Substitutions in an antibody Fv against an HTH crp-type domain

A tyrosine at the end of a helix, the only one in the target, lies at the heart of this site, with tryptophan and phenylalanine nearby. The target is an HTH crp-type domain-containing protein from Gammaproteobacteria, possibly represented here by a single domain.

Target: MIALLEDVTFSAIDTRLSKVLLAEESGIITLTHQELATKLGSAREVISRHLKRFEAYGWVSLNRGTVTLLDTEALGKIADKH

Starting Fv: VH: QVQLVQSGAEVKKPGSSVKVSCKASGGSIGGLPISWVRQAPGQGLEWMGWIMPEIGLENYAQKFQGRVIITADESSNTAYMELNSLKSEDTAVYYCAKHELMEEISEPDTFTIVLYIWGQGTMVTVSS VL: DIVLTQTPLSLPVSLGDQASISCRSSQSHLHSNANNYIHWYLQKPGQSPKLLIYKTSIRLSGVPDRFSGSGSGTDFTLKISRVEAEDLGVYFCSQQGPRQRWTFGAGTKLELK

All structures are computed, and every change in binding reflects a model's assessment of the interface, not a measurement. Binder residues are marked HC (heavy chain) or LC (light chain) and numbered sequentially along each chain; unmarked residues belong to the target. Each candidate is built from and compared with the incumbent, the best design so far, initially the starting Fv.

Candidate 1 combines HC L57F and LC R59I. In silico, its affinity declines relative to the incumbent. In CDR-H2, the leucine packs against E73, A74 and K77, whereas the bulkier ring keeps A74 but turns to W59 and D71. The CDR-L2 substitution removes only a faint touch on M1. HC D109 also loses its salt bridge to R49, so the cost may not be purely local.

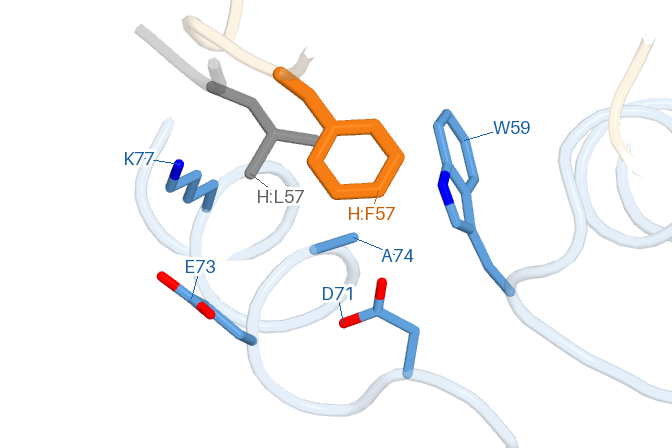
HC L57F beside target W59, D71, E73, A74 and K77, with the old side chain gray, the new one orange and target residues blue. In every panel, a dashed line is a polar contact in that particular model; the text counts only contacts that most of the models share.

Following HC I55L and HC I113V, candidate 2 is predicted to bind about as tightly as the incumbent, which stays. The CDR-H2 leucine retains F10, K77 and I78 and adds W59, while the shorter CDR-H3 valine keeps A56 but loses Y57. Both substitutions preserve aliphatic character, which may explain the tolerance.

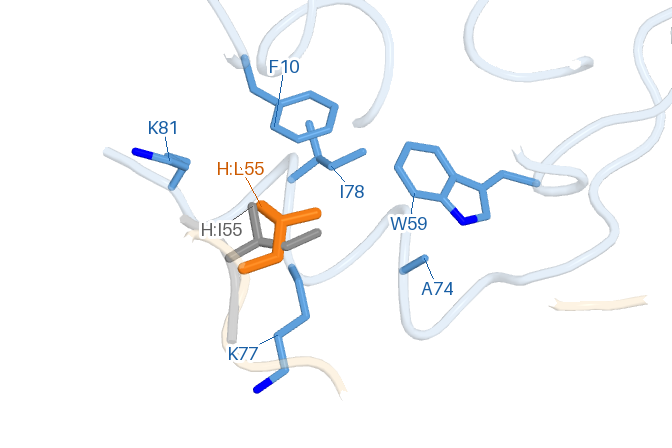
HC I55L with target F10, W59, K77 and I78.

Candidate 3, with HC L32R and HC E104W, is computed to bind more weakly. The CDR-H1 arginine gives up packing on V8 and Y57 for a salt bridge to D7 and hydrogen bonds to the L5 and E6 backbone. The CDR-H3 tryptophan settles against M1 and I2. These contacts along the target's N-terminal stretch apparently fail to compensate for those lost.

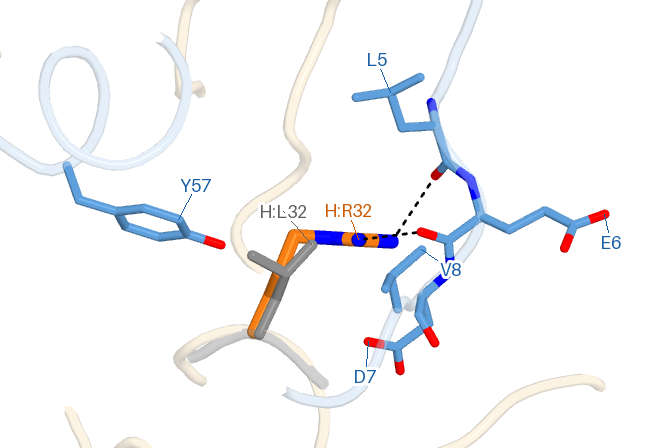
HC L32R with target L5, E6, D7, V8 and Y57.

Candidate 4 carries HC G31S and HC E103F, and its modelled affinity is on par with the incumbent's. The CDR-H1 serine hydrogen-bonds to the V8 backbone. The CDR-H3 phenylalanine keeps the backbone pairing with L4 and packs along L4, L5 and E6, removing both a salt bridge to R49 and a like-charge approach to E6. Gains and losses may cancel, and neither substitution is kept.

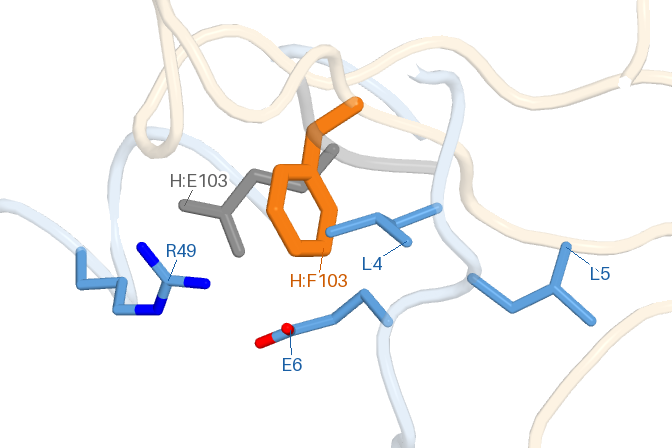
HC E103F with target L4, L5, E6 and R49.

With HC P33L and HC I105R, candidate 5 is expected to bind as tightly as the incumbent, which remains. The CDR-H1 leucine reaches V8, but neighboring HC L32 loses V8 and Y57. The CDR-H3 arginine preserves isoleucine's packing and backbone hydrogen bond with I2, suggesting that side-chain identity matters little there.

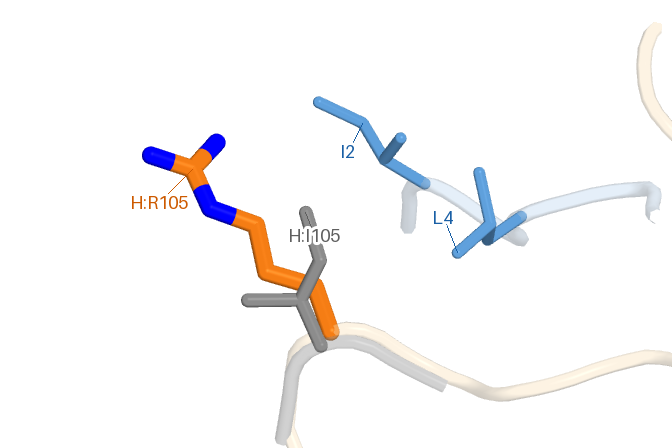
HC I105R with target I2 and L4.

Candidate 6 pairs HC E103N with HC F111Y, both in CDR-H3, and is predicted to bind far more weakly. Phenylalanine lies against R49, K52 and R53, whose long side chains offer aliphatic surface to a ring; tyrosine retains only K52. Both HC 103 and HC D109 lose their salt bridges to R49. Because candidate 4 tolerates losing the HC E103 charge, the tyrosine is the likelier cause, though it is not isolated.

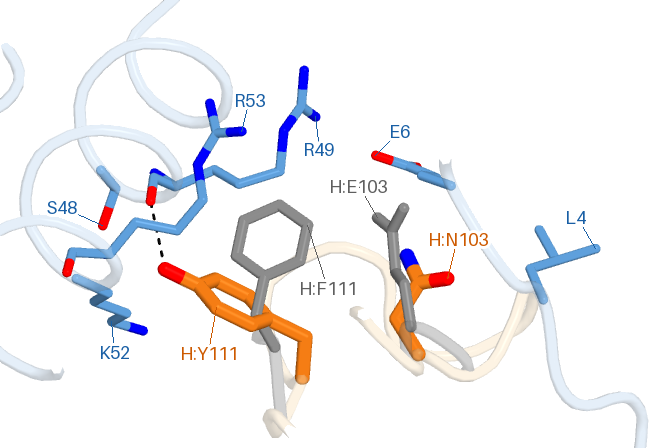
HC F111Y and HC E103N with target L4, R49, K52 and R53, the old binder laid onto the new pose.

Candidate 7 introduces HC K98Q and LC Q100Y, and its affinity falls in silico. The lysine, at the base of CDR-H3, only grazes D7, and glutamine makes no stable contact. The CDR-L3 tyrosine keeps the hydrogen bond to the A56 backbone and adds packing on A56 and Y57. These contacts do not explain the decline.

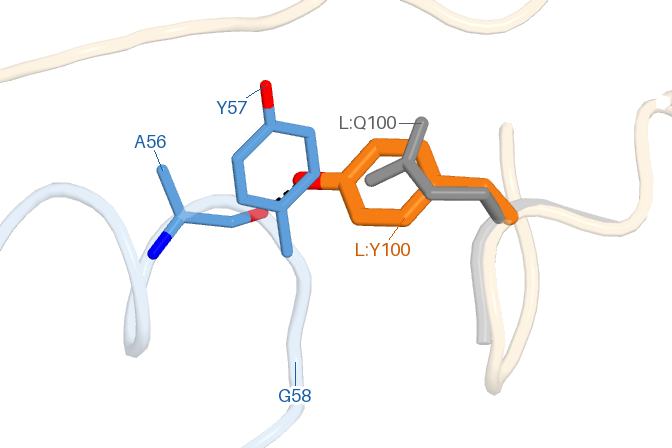
LC Q100Y with target A56, Y57 and G58.

After HC L57G and HC K98R, candidate 8 is expected to bind much less tightly. Glycine abandons E73, A74 and K77, the arginine finds no lasting partner, and the pose shifts. Together with candidate 1, this suggests that leucine's size suits that helix face, although neither candidate changes HC 57 alone.

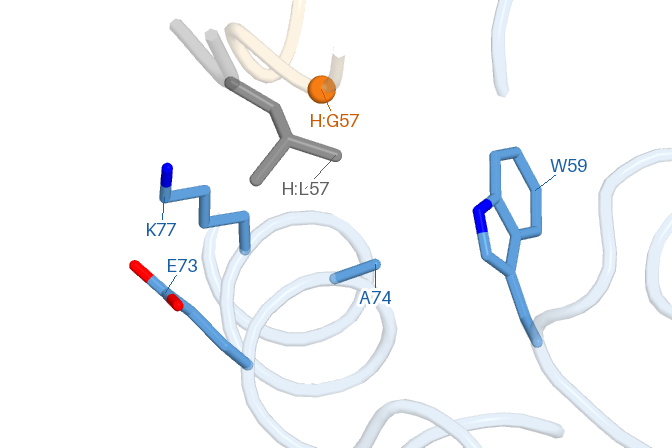
HC L57G with target W59, E73, A74 and K77.

Candidate 9, bearing HC D109S and LC N33S, is modelled to bind as strongly as the incumbent and is not adopted. The CDR-H3 serine still packs on R49, with a hydrogen bond replacing the salt bridge, while the CDR-L1 position stays off the target. A negative charge at HC 109 therefore seems dispensable.

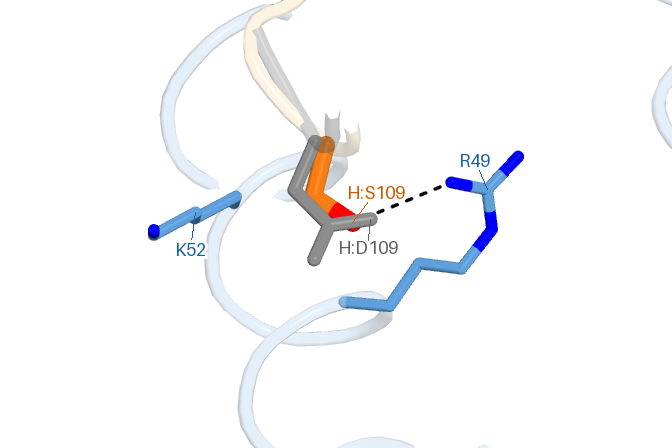
HC D109S with target R49 and K52.

Candidate 10 combines HC L32Q and HC I113N. Its computed affinity improves, and it becomes the incumbent with both substitutions. Glutamine exchanges packing on V8 and Y57 for a hydrogen bond to Y57, while asparagine releases A56 but stays against Y57. HC L101 now also packs on that tyrosine, whose ring and hydroxyl plausibly suit such mixed nonpolar and polar surroundings. Unlike the arginine of candidate 3, glutamine keeps HC 32 engaged with Y57, but the credit belongs to the pair.

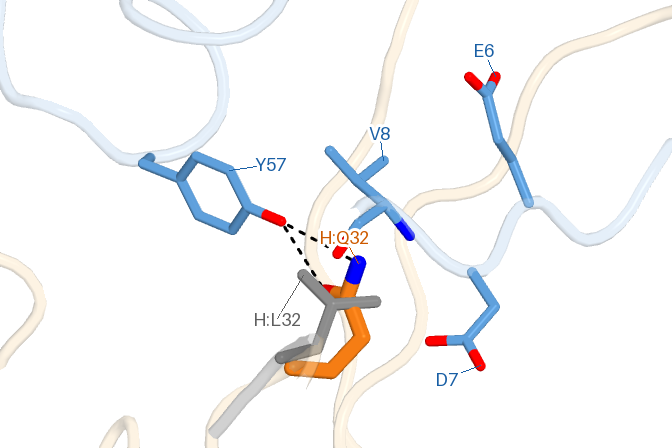
HC L32Q with target D7, V8 and Y57.

Following HC M52I and LC S32Y, candidate 11 is predicted to match the new incumbent, which stands. The branched CDR-H2 isoleucine holds F10 and W59 but loses methionine's reach to Y57, and the CDR-L1 tyrosine makes no steady contact. Hydrophobic cover of F10 and W59 may be sufficient here.

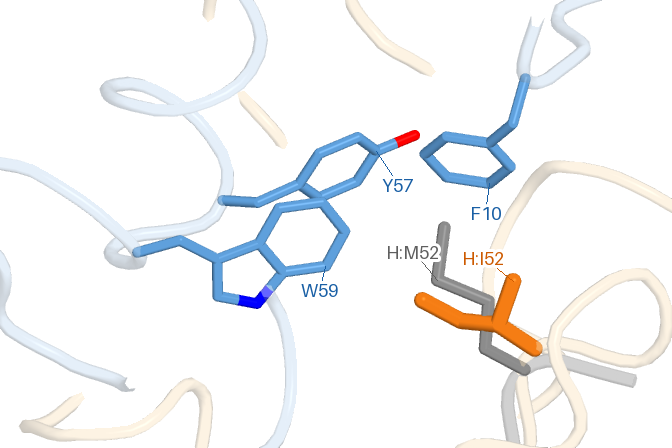
HC M52I with target F10, Y57 and W59.

Candidate 12 carries HC K98R and HC F111D and is computed to bind far more weakly. Arginine preserves the salt bridge to D7 that lysine makes in this incumbent. Aspartate, despite the basic residues nearby, loses R49, K52 and R53 and merely brushes A56. As in candidate 6, the patch seems to prefer a nonpolar ring, although HC K98R also appears in candidate 8 and may contribute.

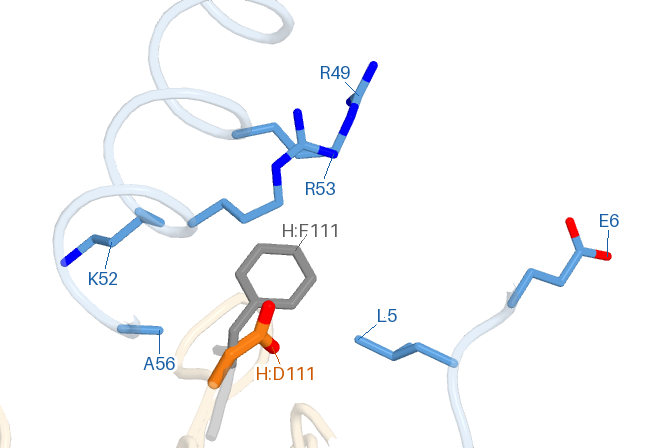
HC F111D with target R49, K52, R53 and A56.

Candidate 13 introduces HC D109P and LC Q100M. In silico, its affinity rises above the incumbent's, and both substitutions are carried forward. Proline keeps the packing on R49 without the salt bridge and may stiffen CDR-H3, where HC E107 gains a salt bridge to R44. Methionine gives up glutamine's hydrogen bond to the Y57 backbone but extends its packing from Y57 to W59. A flexible, nonpolar chain plausibly fits these aromatics well, though the two contributions cannot be separated.

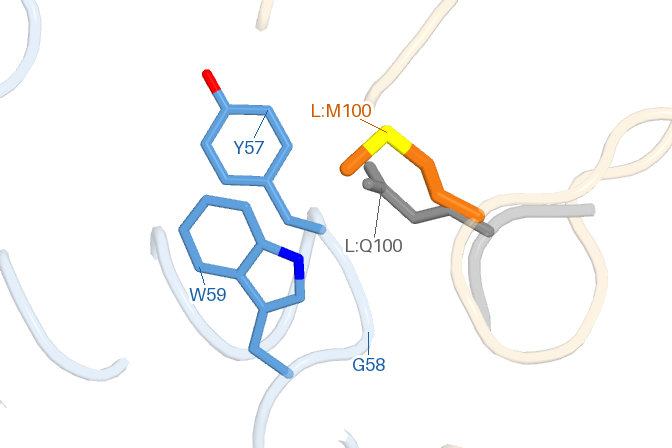
LC Q100M with target Y57, G58 and W59.

With HC S28T and HC G31T, both in CDR-H1, candidate 14 is expected to bind about as tightly as the incumbent and is set aside. HC 28 loses a marginal touch on D7, and HC 31 trades glancing contacts for packing on V8. As in candidate 4, added contact with V8 brings no evident benefit.

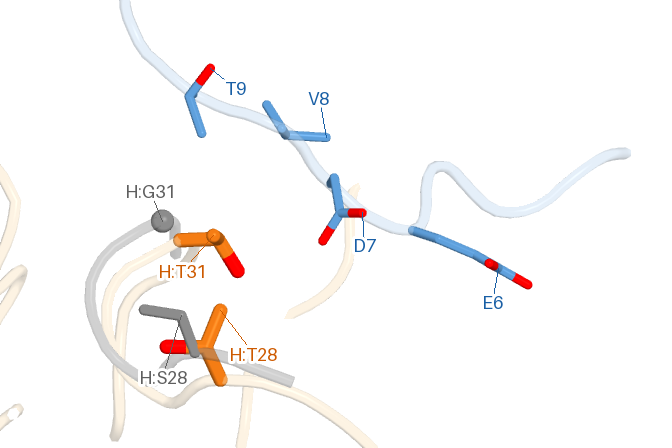
HC G31T and HC S28T with target D7, V8 and T9.

Candidate 15, with HC G31E and HC Y116R, is modelled to bind as strongly as the incumbent, which is retained. Glutamate brings a like charge near D7, and CDR-H3 position HC 116 has no steady contact before or after. The bridge to R44 and the packing of HC N113 on Y57 both lapse; the contacts do not show why this is tolerated.

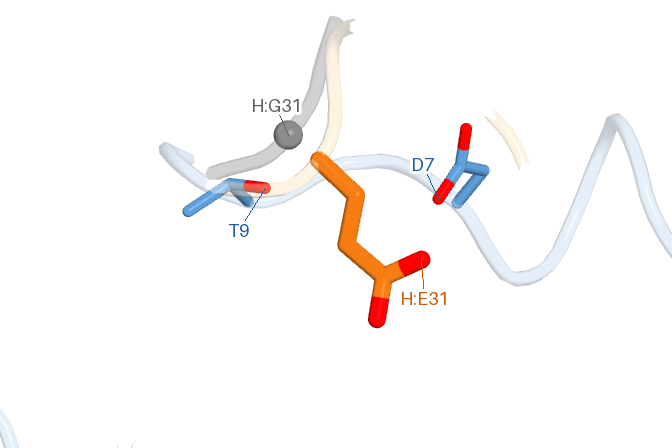
HC G31E with target D7 and T9.

The best design overall is candidate 13, which adds HC L32Q, HC I113N, HC D109P and LC Q100M to the starting Fv. It is predicted to bind better than the start, with a confidently modelled interface.

Final Fv: VH: QVQLVQSGAEVKKPGSSVKVSCKASGGSIGGQPISWVRQAPGQGLEWMGWIMPEIGLENYAQKFQGRVIITADESSNTAYMELNSLKSEDTAVYYCAKHELMEEISEPPTFTNVLYIWGQGTMVTVSS VL: DIVLTQTPLSLPVSLGDQASISCRSSQSHLHSNANNYIHWYLQKPGQSPKLLIYKTSIRLSGVPDRFSGSGSGTDFTLKISRVEAEDLGVYFCSQQGPRMRWTFGAGTKLELK

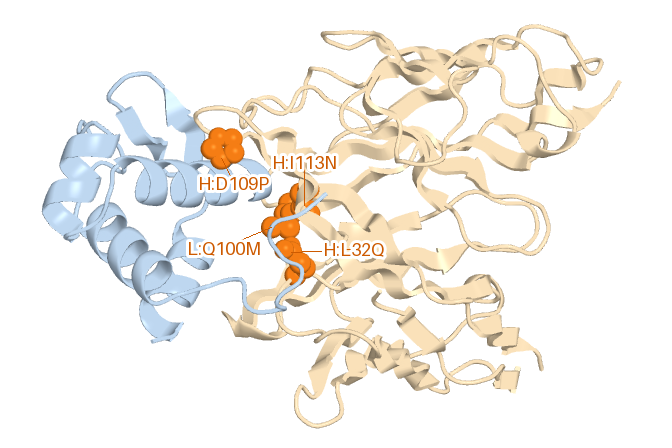
The final complex, with the target pale blue, the binder pale orange and side chains that differ from the start as orange spheres.

The predictions favor a binder that surrounds Y57 with mixed chemistry: amides at HC 32 and HC 113, and nonpolar chains at HC 101 and LC 100. They favor medium-sized hydrophobic residues at HC 52 and HC 55 over F10 and W59, leucine at HC 57 against E73, A74 and K77, and phenylalanine at HC 111 across R49, K52 and R53. HC 109 needs no charge, and proline suits the best design, while HC 31 and HC 105 appear permissive. With the caveat that all substitutions come in pairs, the predictions argue against tyrosine or aspartate at HC 111, glycine or phenylalanine at HC 57, arginine at HC 32, and replacing HC K98.